# A nanobody against a bacterial DinB-like domain-containing protein

The surface this nanobody covers is mostly helical, with leucines and methionines lying among charged side chains. It belongs to a bacterial DinB-like domain-containing protein.

The target sequence: MAKRAILLAERIEEGSRTLATFAESLTDAEWQTFVPGEERTVGVLVHHVASVYPLELDLALRIAEGQPIAGVSWAEVDHMNAQHARDHAEAGKPETLALLRQNSKMAADRVREFTDAELDTAARVSLDADAPLTAQFIIEDHALRHSFHHLALIRAVLQK

The starting nanobody: QVQLVESGGGMVQPGGSLRLSCAASGFTFDQYPMAWVRRAPGKGPEWVSTIIGFLGLTYYADSVKGRFTISRDNAKNTLYLQMNSLKPEDTALYYCARVDLRKRSLRGGDYDYWGQGTQVTVSS

Folding the sequences together gives this model.
């Protein structure tokens, strides 16, 4: 049986592979290009996607355990993103791509371990108006969609 | 080299308080959930508490809920455990542990690195 978890993991792998292939082709100048809507460079955005896979899966696991994502604000998320940008402003492309490949593979492998019951478990998420969201939704909206979302922004900025 | 170094243990009377610290190095600290695990004399390891990432989401064993508070400072690569209302049953060697990224639960079980431990002794 092709399990829901296997298909989710394959979609994560598709997104990370597509982003990695695209980013590998970029020049140093393109890597350093500022993305105005994100207040970060192309390189920082790729590094951001690479770095947050473990956290995104921990959130999904928390929901799968029936625990709410409570007390988290957009101000805290914005602060985390700003700190990451400062800490990794000089991140190199080879190191960033290595991190992207390593963390996305680990995330996909972790997703494969979810049962259908875990994927269907819902809990309240404060960032989303306390909506009851499933572990599958969080995987799709974060670990899966993140690479596609940022790739689209980067393509638009670089007109590629 | 991953290193985890605990400190802050000591002797305290029942009802007292202690704050444990764990200095982490050699890895990207904010990527990993971190845990406190304790080992009482003659017993195996007992999971105490877990904290995930920068977002500060926490888990506690029932035996410590409401008395212990786990926290982290990602800028200082430091994990903390505030222990209040200490009981003789809390006497143990307390370890800082890094949770394996391939974990199946945030409520204990899957650690890939441990510190040396810091002794907490609660007695009259």
């Amino acid at each position: 049986m092709a399990k829901r978890a296997i298909l989710l993991a394959e979609r994560i792998e598709e997104g990370s592979r597509t982003l990695a292939t695209f980013a590998e082709s970029l020049t140093d100048a393109e890597w350093q290009t500022f993305v105005p809507g994100e207040e970060r460079t192309v390189g920082v955005l790729v590094h951001h996607v690479a770095s947050v896979y473990p956290l995104e899966l921990d959130l999904a696991l928390r929901i799968a355990e029936g625990q709410p994502i409570a007390g988290v604000s957009w101000a805290e998320v914005d602060h985390m993103n700003a700190q990451h940008a400062r800490d990794h402003a000089e991140a190199g492309k080879p190191e960033t791509l290595a991190l992207l490949r390593q963390n996305s593979k680990m995330a996909a492998d972790r997703v494969r371990e979810f049962t259908d019951a875990e994927l269907d478990t819902a809990a309240r998420v404060s960032l989303d108006a306390d909506a009851p969201l499933t572990a599958q939704f969080i995987i799709e909206d974060h670990a899966l969609r993140h690479s596609f979302h940022h790739l689209a922004l980067i393509r638009a900025v670089l007109q590629k | 080299q991953v290193q985890l170094v605990e400190s802050g243990g000591g002797m305290v009377q029942p009802g007292g308080s202690l704050r444990l610290s764990c200095a982490a190095s050699g890895f990207t600290f904010d990527q990993y959930p971190m845990a406190w695990v304790r080992r009482a004399p003659g017993k195996g390891p007992e999971w105490v508490s877990t904290i995930i990432g920068f977002l500060g989401l926490t888990y506690y064993a029932d035996s410590v809920k409401g008395r212990f508070t786990i926290s982290r400072d990602n800028a200082k690569n430091t994990l903390y455990l505030q222990m209040n209302s200490l009981k003789p049953e809390d006497t143990a060697l307390y370890y800082c542990a890094r949770v394996d990224l391939r974990k199946r639960s945030l409520r204990g079980g899957d650690y890939d690195y441990w510190g040396q431990g810091t002794q907490v002794t609660v007695s009259s």

All structures and binding effects here are computed, not measured. Residues are numbered sequentially along each chain, without an antibody scheme. Each candidate carries mutations in the parent, the best nanobody so far.

## The CDR3 and CDR2 contacts

We begin with L101->V/R107->S, which is predicted to be severely damaging. In the parent, CDR3 residue L101 rests on target P54 and M106, while binder R107 only grazes target E65. The shorter valine may not reach its partners, but with no reliable pose for the candidate, we cannot check.

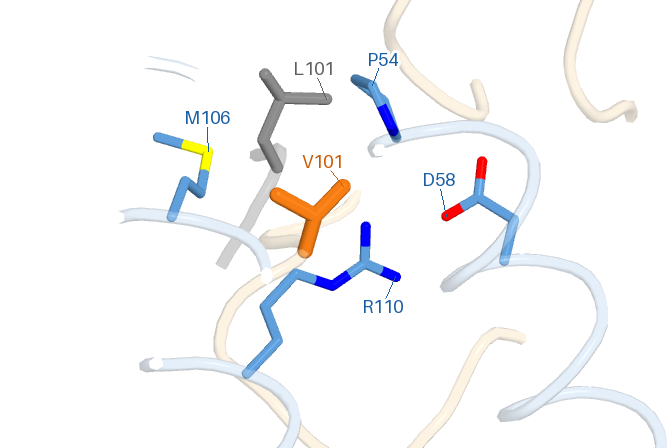
L101->V near target P54, M106 and R110, with the old side chain gray, the new one orange and target residues blue. Dashes in these pictures mark polar contacts in a single prediction; a bond that most other predictions lack is treated as absent in the text.

Y59->D/R107->K is computed to be highly unfavorable. Y59, in CDR2, hydrogen-bonds to target R62 and E65 and lies against R62. No convincing complex emerges, perhaps because aspartate gives up the ring and brings negative charge toward E65.

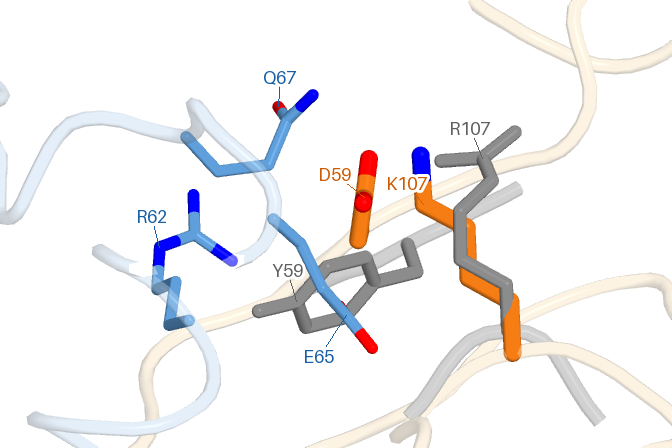
Y59->D/R107->K beside target R62, E65 and Q67.

Next, L101->F/S105->F is predicted to diminish binding sharply, leaving the nanobody's placement uncertain. Phenylalanine cannot make the hydrogen bond from binder S105 to target E65, and two new rings could crowd CDR3.

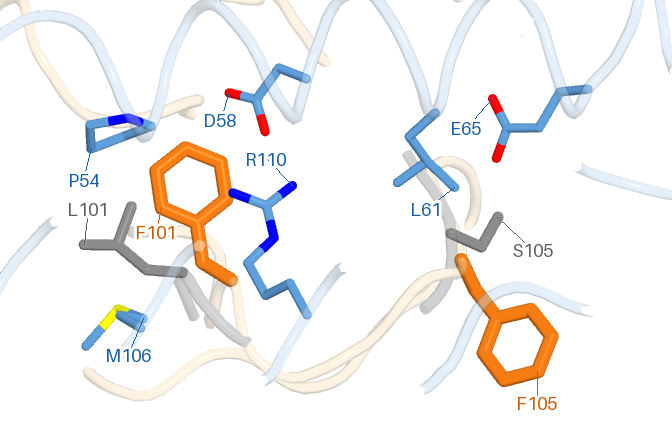
L101->F/S105->F laid onto the parent's pose, near target P54, E65 and M106.

With P33->L/F54->D, the change is predicted to be very harmful. Binder P33 merely brushes target D58, but binder F54 nestles against target E76, H79 and M80. The candidate finds no dependable pose; trading an aromatic ring for an acid beside a glutamate is a plausible cause.

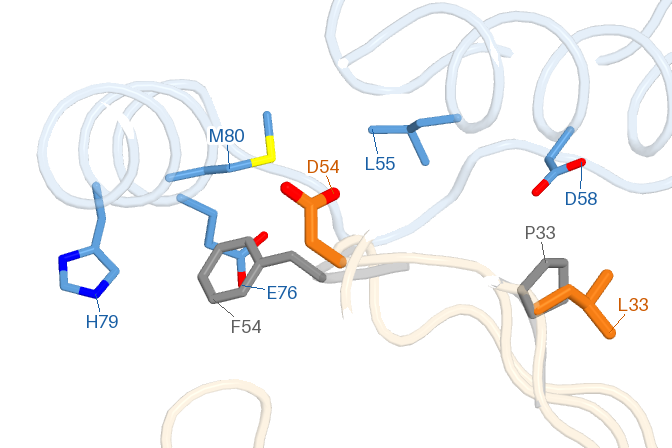
P33->L/F54->D laid onto the parent's pose, near target D58, E76, H79 and M80.

L57->W/K103->H is computed to be strongly unfavorable, with no trustworthy docking. Binder L57 sits among target R62, I69 and V72, where tryptophan may be too bulky. Binder K103 forms a salt bridge with target D58, though it also lies near the like-charged target R110. We cannot separate the two mutations' effects.

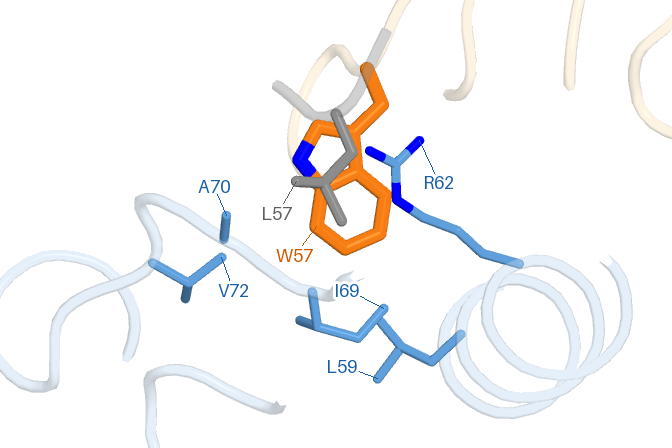
L57->W among target R62, I69 and V72.

## The CDR1 edge

D30->S/P33->A is predicted to be advantageous, and this candidate becomes the parent. Binder position 30 has no lasting target contact before or after, and position 33 still only skims target D58. Elsewhere, binder L106 gains contact with D58, while binder L55 leaves target L59. These shifts do not clearly explain the gain.

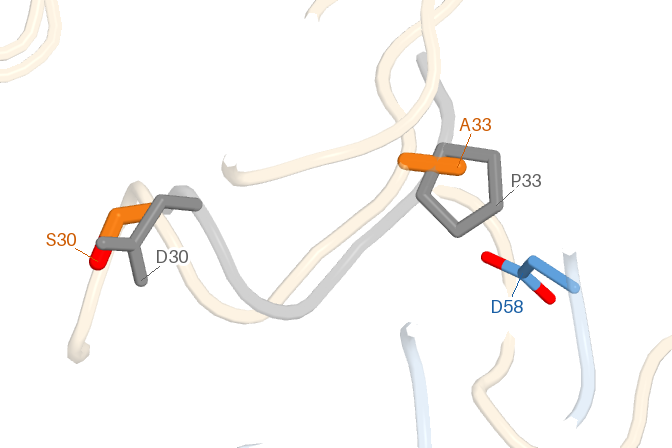
D30->S/P33->A shown with target D58.

## Around target P54 and D58

I52->H/L106->K is predicted to be highly damaging. Both original residues lean on target D58, and binder L106 also covers target L61 and R62. The pose becomes unreliable, suggesting that this patch, despite its charges, prefers nonpolar partners.

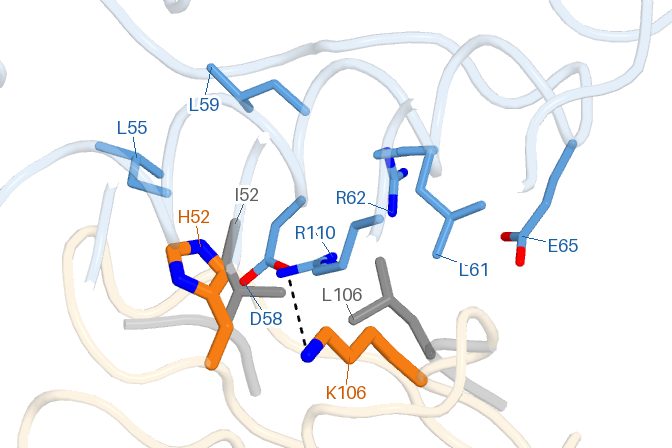
I52->H/L106->K near target D58, L61 and R62.

The candidate I52->L/L101->R is predicted to diminish binding greatly. Binder L52 keeps the contact with target D58. Binder R101 still meets target P54 and M106, but exchanges a backbone hydrogen bond to target R110 for a hydrogen bond to target N103. Binder Y59 loses its bond to target R62, and binder K103 its salt bridge. Extra positive charge near R110 may unsettle the fit.

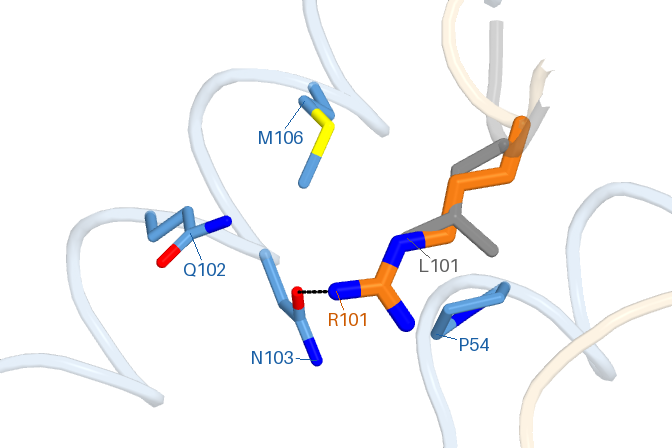
L101->R near target P54, N103 and M106.

L101->K/S105->N is computed to be unfavorable, though less severely. Binder K101 reaches target N103 and keeps the backbone bond, but lets go of target M106. Binder N105 loses serine's bond to target E65, and the salt bridge from binder K103 again disappears. Either the added charge or the missing E65 bond could be responsible.

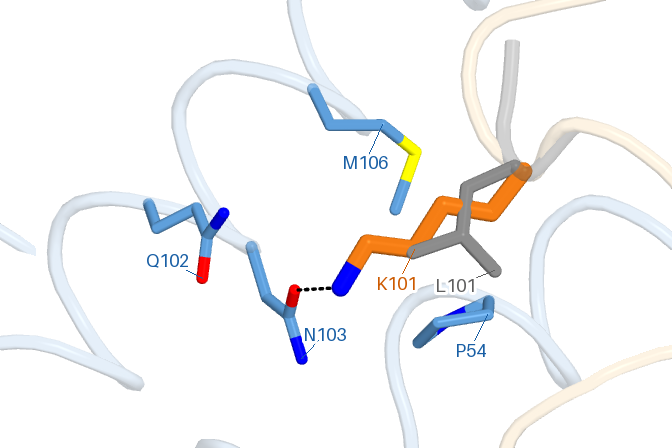
L101->K near target P54, N103 and M106.

L101->Q/K103->A is predicted to boost binding, and both mutations carry forward. Binder Q101 holds on to target P54 and the backbone bond to target R110, while binder R102 takes over contact with target M106. Alanine gives up the salt bridge to target D58 and most contact with target L61, but also removes a positive charge beside R110. Relief of that repulsion may outweigh the losses, although neither mutation is tested alone.

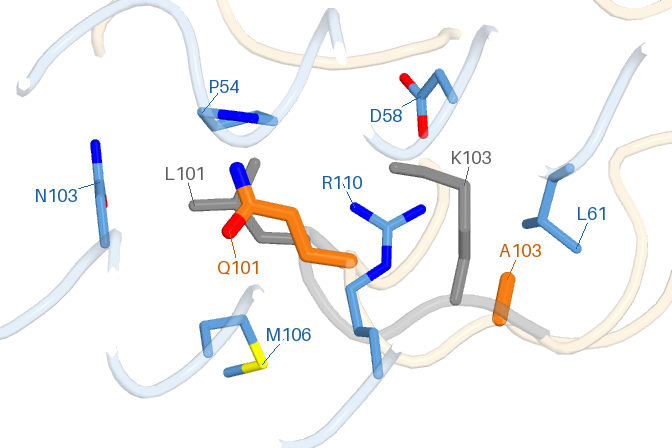
L101->Q/K103->A with target P54, D58, M106 and R110.

## Target L61, E65 and their neighbors

R104->N/L106->Y is predicted to be very harmful, and no credible pose remains. Binder R104 lies along target E113, bonds to its backbone and pairs with target E118; asparagine lacks that reach and charge. Tyrosine, meanwhile, brings a polar hydroxyl to where leucine meets target D58 and L61.

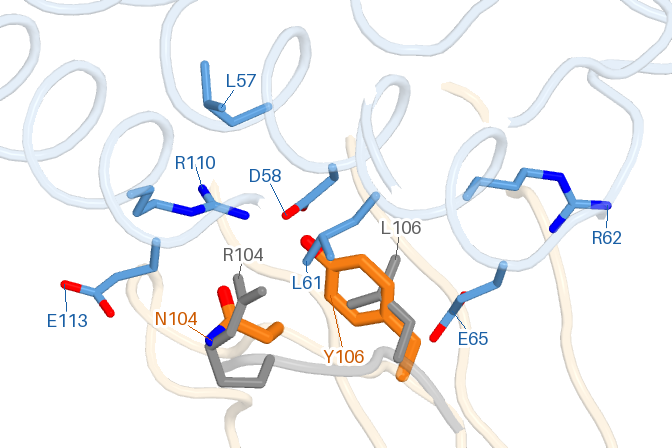
R104->N/L106->Y laid onto the parent's pose, near target D58, L61 and E113.

I52->L/L106->F is computed to be favorable, giving us a new parent. Binder F106 preserves the contacts with target D58 and L61 and the backbone bond to target E65, while binder L52 only grazes target D58 and R62. CDR2 also resettles: its F54 gains target L59 and L127, and its L55 leaves target L55 and L59 for E76. The ring at 106 may fill its site better, but the gain belongs to the pair.

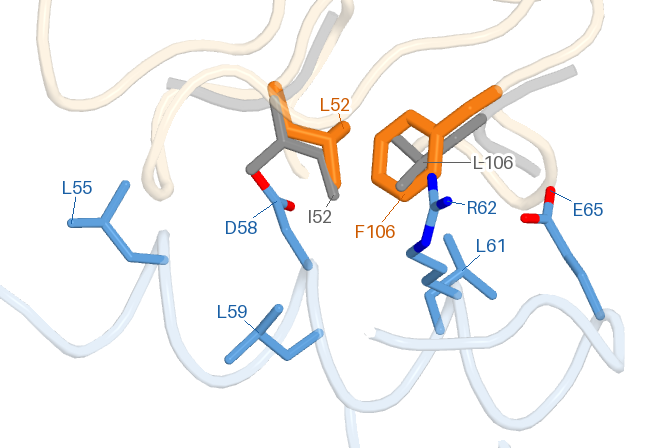
I52->L/L106->F with target D58, L61, R62 and E65.

L52->R/F106->Y is predicted to be severely damaging, with no well-defined complex. Arginine could crowd and repel target R62. Tyrosine adds only a hydroxyl, yet it now features in two much poorer candidates, hinting that the site by target D58 and L61 cannot accommodate it.

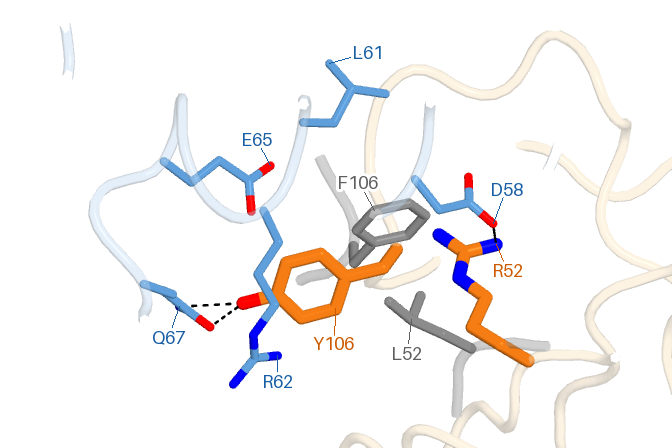
L52->R/F106->Y near target D58, L61 and R62.

For R104->S/S105->V, the result is computed to be strongly unfavorable. Serine cannot keep the salt bridge to target E118, nor valine the side-chain hydrogen bond to target E65. Losing both polar links may be why no reliable pose appears.

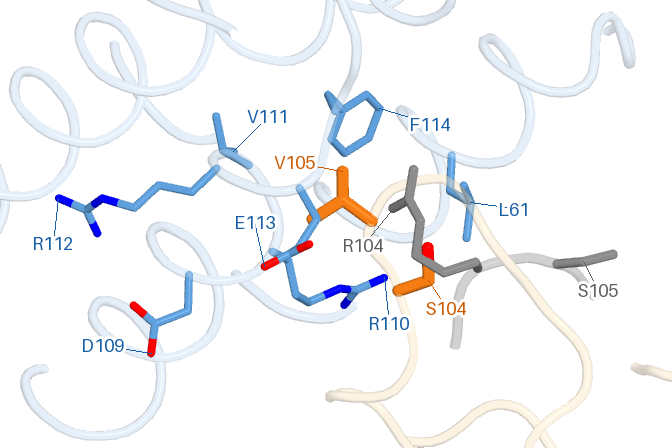
R104->S/S105->V laid onto the parent's pose, near target L61, R110 and E113.

Q101->L/F106->L, which restores two starting residues, is predicted to diminish binding markedly. Locally, little explains this: binder L101 regains target M106, and binder L106 keeps phenylalanine's partners. Farther away, however, binder F54 loses target L59 and L127, and binder L55 loses target E76. CDR3 therefore seems to influence how CDR2 sits.

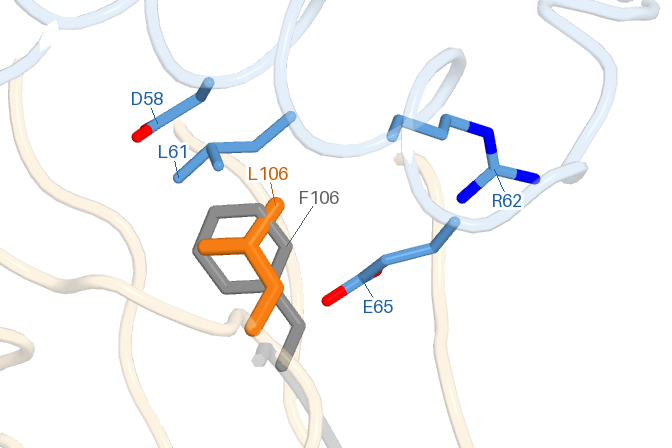
F106->L with target D58, L61, R62 and E65.

## The whole interface

The best design carries D30->S/P33->A/I52->L/L101->Q/K103->A/L106->F and is computed to be far more favorable than the start.

Its sequence: QVQLVESGGGMVQPGGSLRLSCAASGFTFSQYAMAWVRRAPGKGPEWVSTILGFLGLTYYADSVKGRFTISRDNAKNTLYLQMNSLKPEDTALYYCARVDQRARSFRGGDYDYWGQGTQVTVSS

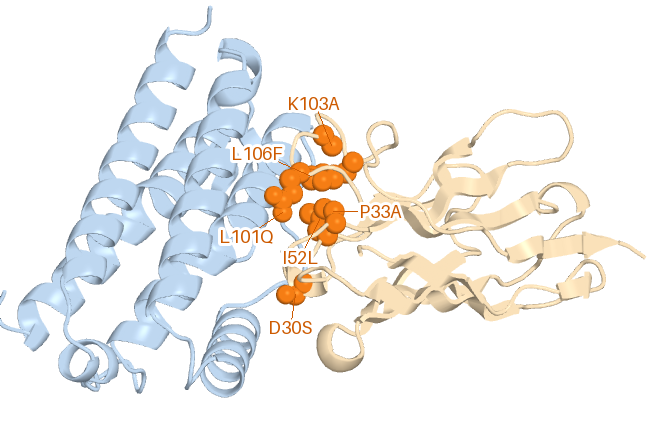
The final complex, with the target pale blue, the binder pale orange and side chains that differ from the start as orange spheres.

So what does this target want? In CDR2, the predictions favor nonpolar side chains: F54 against target L55, L59, M80 and L127, binder L55 against target V72, E76 and M80, and binder L57 against target R62 and I69. Beside them, binder Y59 hydrogen-bonds to target R62 and E65.

In CDR3, they favor neutral Q101 on target P54, a small uncharged residue at 103, serine at 105 for target E65, and phenylalanine at 106 over target D58 and L61. Positive charge fits where acids receive it: binder R102 pairs with target D109 and E113, and binder R104 with target E118.

The predictions argue against acids at binder positions 54 and 59, positive charge near target R110, and lysine or tyrosine at binder position 106. Because the mutations come in pairs, each of these preferences remains an inference.